# Mutating a nanobody against peroxisomal trans-2-enoyl-CoA reductase

The surface this nanobody covers on peroxisomal trans-2-enoyl-CoA reductase is formed by helices, the strands beside them and a few loops. It is largely hydrophobic, with scattered charges.

Target sequence: MKVDLYRTTVLLEEVGKVIAPGGVGVTISSQSGHWMKQLTPEEDEQLACTPTEELLKLTLLQPENIRDTLHAYQLAKRCNEKRVMAESVKWGEKGARVNSISPGIIVTPLAIDEFNGSRGDFYKNMFAKCPAGRPGTADEVANVAELLMSDKGAFITGADFLIDGRATASYFYGCLSQKH

Starting nanobody: QVQLVESGGGLVQAGDSLRLSCAASGRIFSIADMAWFRQAPGKEREFVAAIRWSSGTTYYADSVRGRFTISKDNAKNTVNLRMNSLKSEDTAIYYCAADDFLVIGGGYLELLFGYWGQGTQVTVSS

Predicted structure:
Amino acid sequence: MKVDLYRTTVLLEEVGKVIAPGGVGVTISSQSGHWMKQLTPEEDEQLACTPTEELLKLTLLQPENIRDTLHAYQLAKRCNEKRVMAESVKWGEKGARVNSISPGIIVTPLAIDEFNGSRGDFYKNMFAKCPAGRPGTADEVANVAELLMSDKGAFITGADFLIDGRATASYFYGCLSQKH
Amino acid sequence: QVQLVESGGGLVQAGDSLRLSCAASGRIFSIADMAWFRQAPGKEREFVAAIRWSSGTTYYADSVRGRFTISKDNAKNTVNLRMNSLKSEDTAIYYCAADDFLVIGGGYLELLFGYWGQGTQVTVSS
Repeated sequence: MKVDLYRTTVLLEEVGKVIAPGGVGVTISSQSGHWMKQLTPEEDEQLACTPTEELLKLTLLQPENIRDTLHAYQLAKRCNEKRVMAESVKWGEKGARVNSISPGIIVTPLAIDEFNGSRGDFYKNMFAKCPAGRPGTADEVANVAELLMSDKGAFITGADFLIDGRATASYFYGCLSQKH
Repeated sequence: QVQLVESGGGLVQAGDSLRLSCAASGRIFSIADMAWFRQAPGKEREFVAAIRWSSGTTYYADSVRGRFTISKDNAKNTVNLRMNSLKSEDTAIYYCAADDFLVIGGGYLELLFGYWGQGTQVTVSS
């Protein structure tokens, strides 16, 4: 958790210092940042705006407040999304844009190994039960990145692009709902 | 996690050609930049070449421009470095690197690359 969260924050800050006018950045988050329990507006602001060197001192990021490795991952990805939003203001002062993409499950060599491994039945069952029906592809994510980085994305900055085949929507309002 | 595995290194004579490959696996790269860096004994790691996966746009360090060619193979999810007219100065460990943070207008900073292979040795004898 610490390495991923801190690295993205440092990257946004350091690239933001040198980005040229008309420059564009895109970082990859995850649908997992959308699946966690909602944070309060104050907690989101802490993730978005706390100076990089103070970030790991936040109460909500202390080990005693982190349930498990999945929760740590979700917090890191939520932080990435919020930092992009906040940092886009500074990038915008330089005439530059920055966004994130939050993919769902994407077919990769690693994902293929997981489909054929011990968790394969979990993934197959999930896809079979939900209208989404399949994972996404690397090209589908690349298409969103190309839009965001091209002139077609000129009015898009500080945004997070959820591209997950409605897995998040199904989690909250559909077949994956936990009725909480 | 992204895993990068380099291959193709070895011992060659000055003037020879050599082709390095980098196979990528894991959570992946559809939009990442991939690069080659190298480190000679006692020196800092230096940029060699990069390719932007989505567009195929390439960049080269001045010391290798015209001699090295970076390319990609979408089907195999690999990046290749063809090295022609090798010199003794090209002796180094060559590292494949990748990152998920795409940027235009930011330069090719080592910091942008969060994922690194273990490296492959290239030795150019005179």

Every structure and binding verdict here comes from computation, with no experiment behind it. Residues are numbered sequentially along each chain, not by an antibody scheme. All mutations are in the nanobody, and each mutant is compared with the reference, the best design up to that point.

## 1. F101W + G106Q

The way I see it, F101W + G106Q is a large loss for predicted binding. In the reference, CDR3's Phe101 rests against target Leu11, Leu12 and Thr27, while Gly106 only grazes target Val18 and Ile19. The mutant has no reliable pose. Both mutations add bulk, so either could crowd the interface.

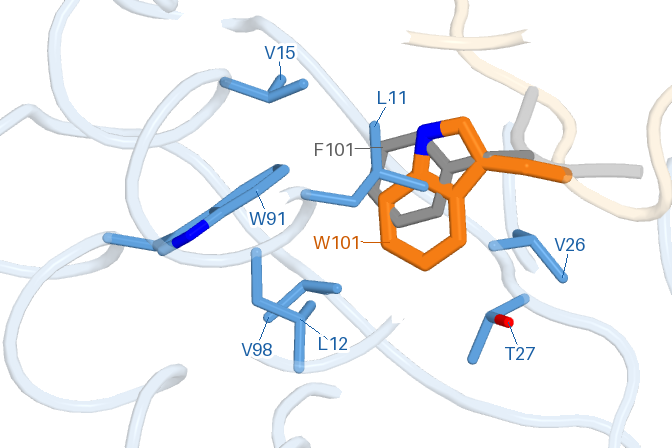
F101W near target Leu11, Leu12, Thr27 and Trp91, with the old side chain gray, the new one orange and target residues blue. These views use one predicted model apiece and draw its polar contacts as dashes; a bond that most other predictions lack is treated as absent in the text.

## 2. F101H + V103Q

Per the model, F101H + V103Q moves binding sharply downward. The complex cannot be placed with confidence. Histidine keeps a ring at 101 but makes it polar, and glutamine replaces a CDR3 valine lying loosely by target Val15, Ile19 and Met149. Both probably suit these greasy surroundings poorly.

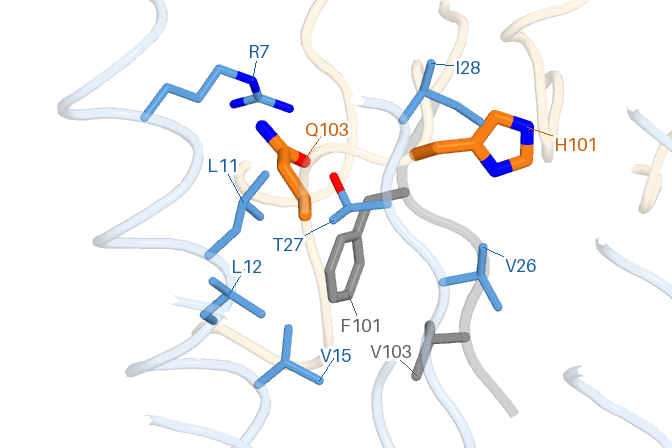
F101H + V103Q laid onto the reference pose, near target Leu11, Leu12, Val15 and Thr27.

## 3. D100I + F101L

D100I + F101L renders the nanobody a far weaker predicted binder. Again no dependable pose emerges. CDR3's Asp100 had leaned on target Ile28, and leucine preserves the hydrophobicity of Phe101 without its flat ring. Hydrophobicity alone seems insufficient here.

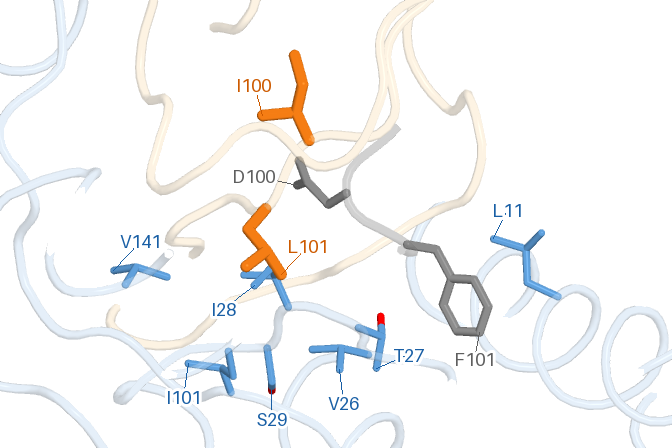
D100I + F101L laid onto the reference pose, near target Leu11, Thr27 and Ile28.

## 4. G26N + F113Y

For predicted binding, G26N + F113Y is beneficial, and this mutant becomes the reference. In CDR1, Gly26 brushed target Pro109, and Asn26 has no persistent contact. In CDR3, Tyr113 skims target Arg7 just as phenylalanine did. Elsewhere, CDR2's Ser54 now touches and hydrogen-bonds to target Glu146. The effect may be indirect, since the mutated residues' own contacts do not explain it.

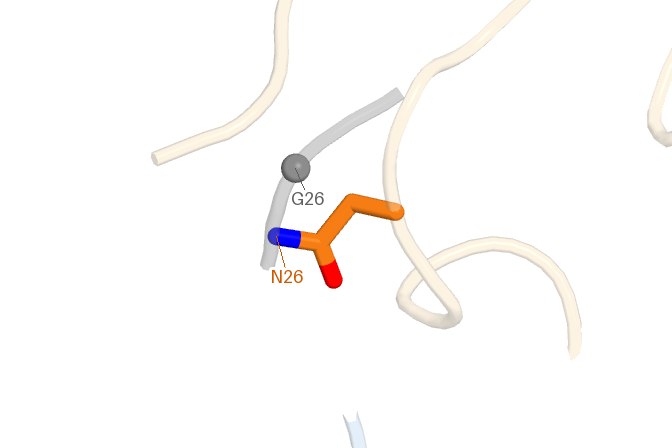
G26N with the old nanobody laid onto the new pose and no target residue close enough to draw.

## 5. I31Q + D99E

I read I31Q + D99E as a loss for predicted binding. CDR1's Ile31 sat against target Ile28, Val141 and Ala142, a nonpolar patch that Gln31 fails to hold. CDR3's Glu99 keeps the charge of Asp99 but loses its salt bridge to target Arg7, which the nanobody's Asp100 takes up. The Ser54 bond to target Glu146 also disappears, so the damage is hard to assign.

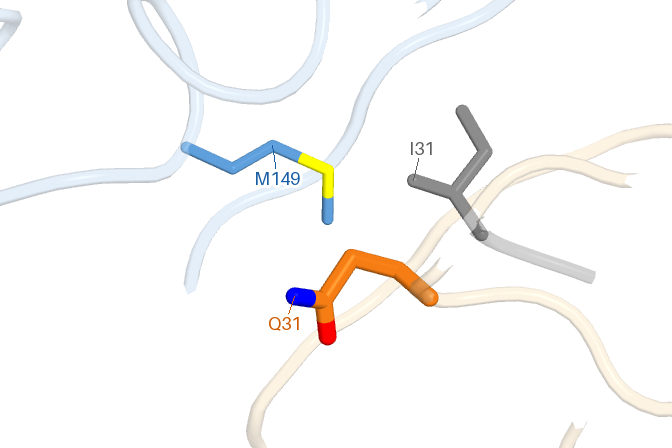
I31Q with the old nanobody laid onto the new pose, showing target Met149.

## 6. F101N + L102M

In the model, F101N + L102M sends binding steeply downward. No trustworthy pose remains. Small, polar asparagine is an unlikely substitute for Phe101, which in this reference also reaches target Trp91. Its neighbour Leu102 had paired its backbone with target Val26 and laid its side chain on target Met149. Methionine could in principle do both, so I suspect position 101 more.

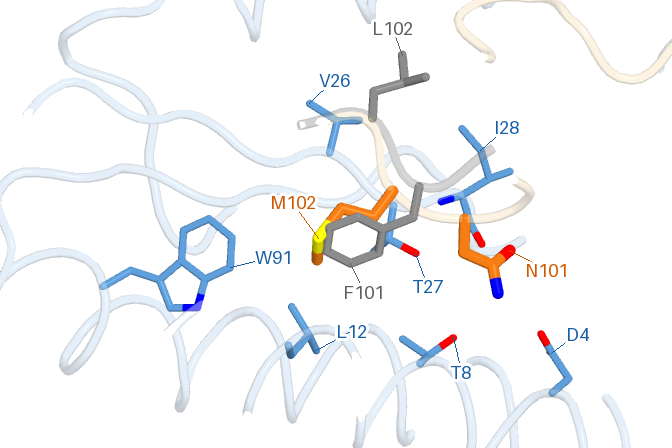
F101N + L102M laid onto the reference pose, near target Leu12, Val26, Thr27 and Trp91.

## 7. I31Y + L112I

I31Y + L112I makes the nanobody a stronger predicted binder, and both mutations are carried forward. Tyr31 keeps isoleucine's contacts and extends to target Ala138, plausibly because a broad ring covers small side chains well. CDR3's Ile112 retains the backbone hydrogen bond to target Arg7 and adds contact with target Leu11 and Val15. CDR1's Ser30 also settles against target Asp139. Either mutation, or both, could be responsible.

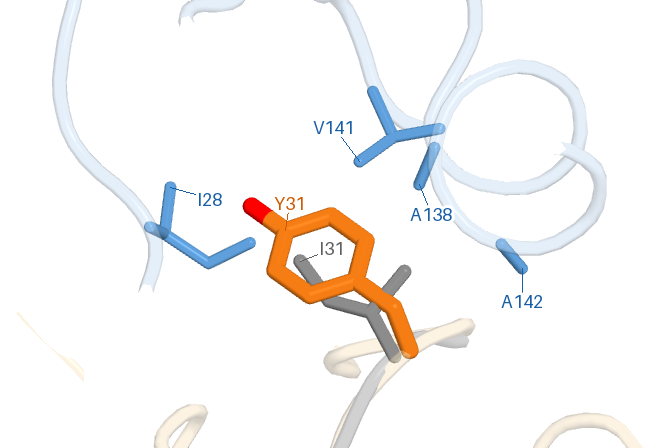
I31Y beside target Ile28, Ala138, Val141 and Ala142.

## 8. S54Y + D99T

For modelled binding, S54Y + D99T is beneficial, giving a new reference. Tyr54 gives up serine's hydrogen bond to target Glu146 but lies across that residue and target Ala142. Thr99 forfeits the salt bridge and only skirts target Arg7, while the nanobody's Phe101 picks up target Trp91 again. Added packing apparently outweighs the lost polar bonds.

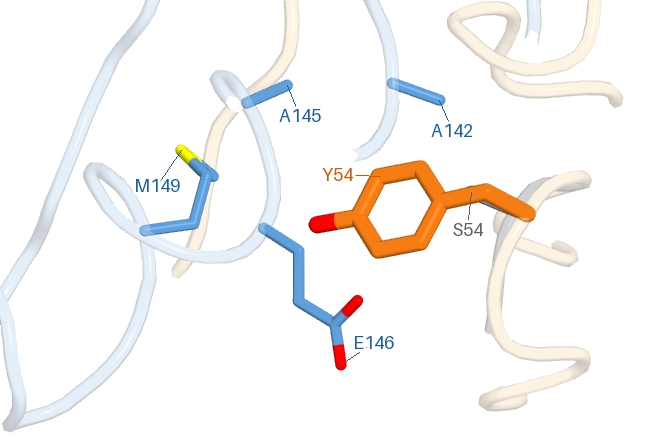
S54Y beside target Ala142, Ala145, Glu146 and Met149.

## 9. F101I + L109D

To my eye, F101I + L109D is a major loss for predicted binding. Ile101 keeps target Thr27 and Trp91 but lets go of Leu11, Leu12 and Val15. In CDR3, Asp109 abandons leucine's contact with target Val18. The pose shifts, and the nanobody's Phe29 and Ser30 lose target Thr108 and Asp139. Both mutations loosen the hold on the same helical face, which may explain the slip.

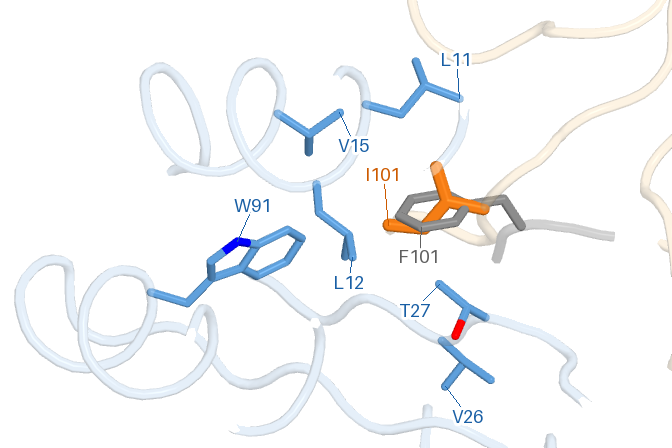
F101I among target Leu11, Leu12, Val15, Thr27 and Trp91.

## 10. G105W + I112D

According to the model, G105W + I112D drives binding far downward. The mutant finds no convincing pose. CDR3's Gly105 had made a backbone hydrogen bond with target Ala20, a close approach that may leave no room for tryptophan. Aspartate at 112 would put a charge where isoleucine met target Leu11 and Val15.

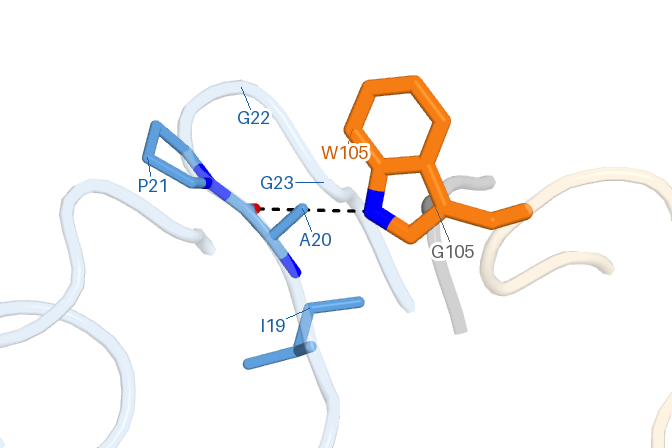
G105W beside target Ile19, Ala20 and Pro21.

## 11. Y31M + L109N

Y31M + L109N leaves the nanobody a weaker predicted binder. Met31 keeps target Ile28 and Val141 and finds Ala145, but loses Ala138 and Ala142. Asn109 leaves target Val18, as aspartate did, so removing the charge does not restore that contact. The nanobody's Asp100 also parts from target Ile28.

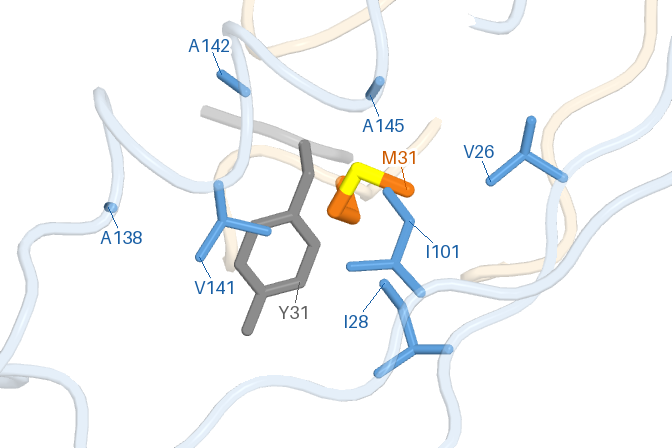
Y31M beside target Ile28, Ala138, Val141, Ala142 and Ala145.

## 12. G105L + L111R

For predicted binding, G105L + L111R is severely detrimental. Leu105 loses the backbone bond to target Ala20, again suggesting little room for a side chain. CDR3's Arg111 gains a salt bridge to target Glu14, but drops leucine's contact with target Leu11 and its backbone bond to target Arg7. The new charge pair evidently cannot cover these combined losses.

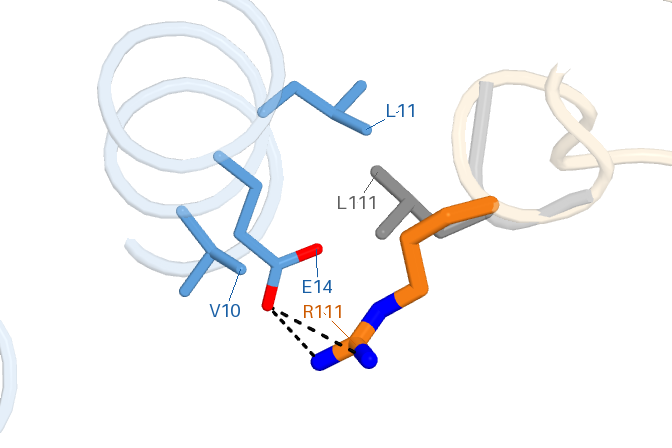
L111R beside target Val10, Leu11 and Glu14.

## 13. F29H + D100L

As I see it, F29H + D100L is a loss for predicted binding. CDR1's His29 still meets target Thr108, as phenylalanine did. Leu100, although more hydrophobic than aspartate, only grazes target Ile28, and the nanobody's Ser30 loses its packing against target Asp139. Aspartate may help shape CDR3, though the contacts cannot show that.

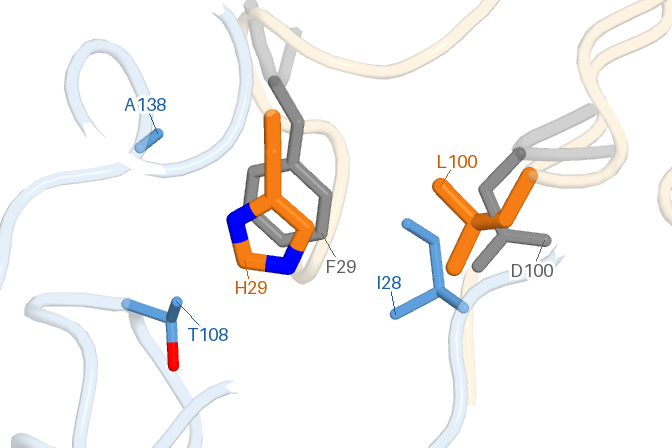
F29H + D100L near target Ile28, Thr108 and Ala138.

## 14. L109V + I112G

Per the model, L109V + I112G shifts binding downward. Val109 is hydrophobic but apparently too short to reach target Val18. Gly112 loses target Val15, nearly all contact with target Leu11, and the backbone bond to target Arg7. Nearby, the nanobody's Val103 and Leu111 pick up target Val15 and Val10 respectively, without making up the difference.

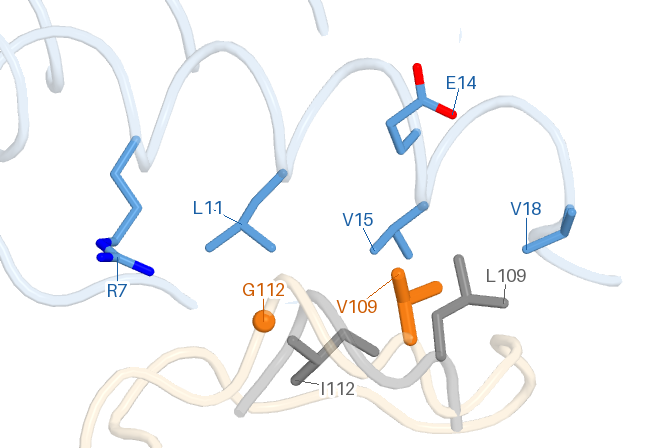
L109V + I112G near target Arg7, Leu11, Val15 and Val18.

## 15. T99S + D100S

T99S + D100S renders the nanobody less potent in predicted binding. Ser99 loses threonine's faint touch on target Arg7, and Ser100 hardly reaches target Ile28. CDR2's Trp53 gains target Val141, Ala142 and Ala145, while CDR1 releases target Thr108 and Asp139. Trimming this part of CDR3 seems to rearrange the neighbouring loops unfavorably.

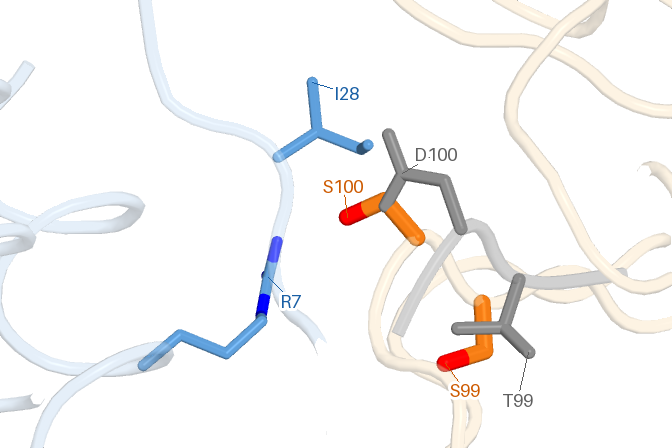
T99S + D100S near target Arg7 and Ile28.

## What the target wants

The best design is mutant 8, carrying G26N + I31Y + S54Y + D99T + L112I + F113Y. Its predicted binding is far better than the starting nanobody's, and its modelled interface is confident.

Final nanobody: QVQLVESGGGLVQAGDSLRLSCAASNRIFSYADMAWFRQAPGKEREFVAAIRWYSGTTYYADSVRGRFTISKDNAKNTVNLRMNSLKSEDTAIYYCAATDFLVIGGGYLELIYGYWGQGTQVTVSS

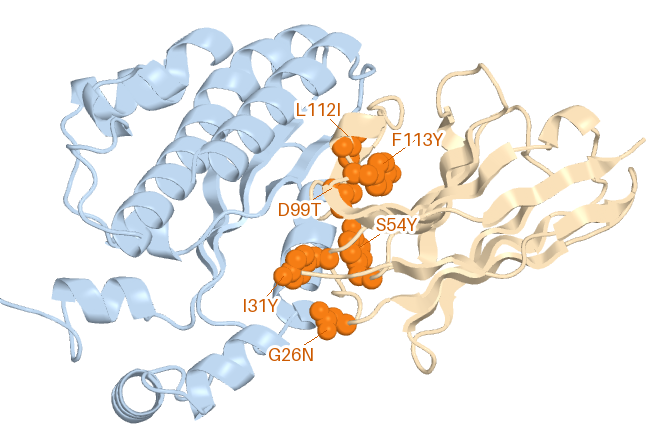
The final complex, with the target pale blue, the nanobody pale orange and side chains that differ from the start as orange spheres.

Because mutations always came in pairs, each positional preference is an inference. The predictions favor a CDR3 whose backbone bonds to target Val26, Val24 and Ala20 through Leu102, Ile104 and Gly105, and to target Arg7 through Leu111 and Ile112. They favor phenylalanine at 101, between target Leu11, Leu12, Val15, Thr27 and Trp91, since every mutant that replaces it fares far worse. Leucines at 109 and 111 and isoleucine at 112 suit the helical face from target Leu11 to Val18.

Alongside, the predictions favor tyrosines at 31 and 54 over the patch around target Ala142, Asp100 against target Ile28, and Phe29 and Ser30 against target Thr108 and Asp139. They disfavor bulky side chains at 105, and polar or shortened ones on the hydrophobic patches. Salt bridges look secondary, as the best design does without the one to target Arg7.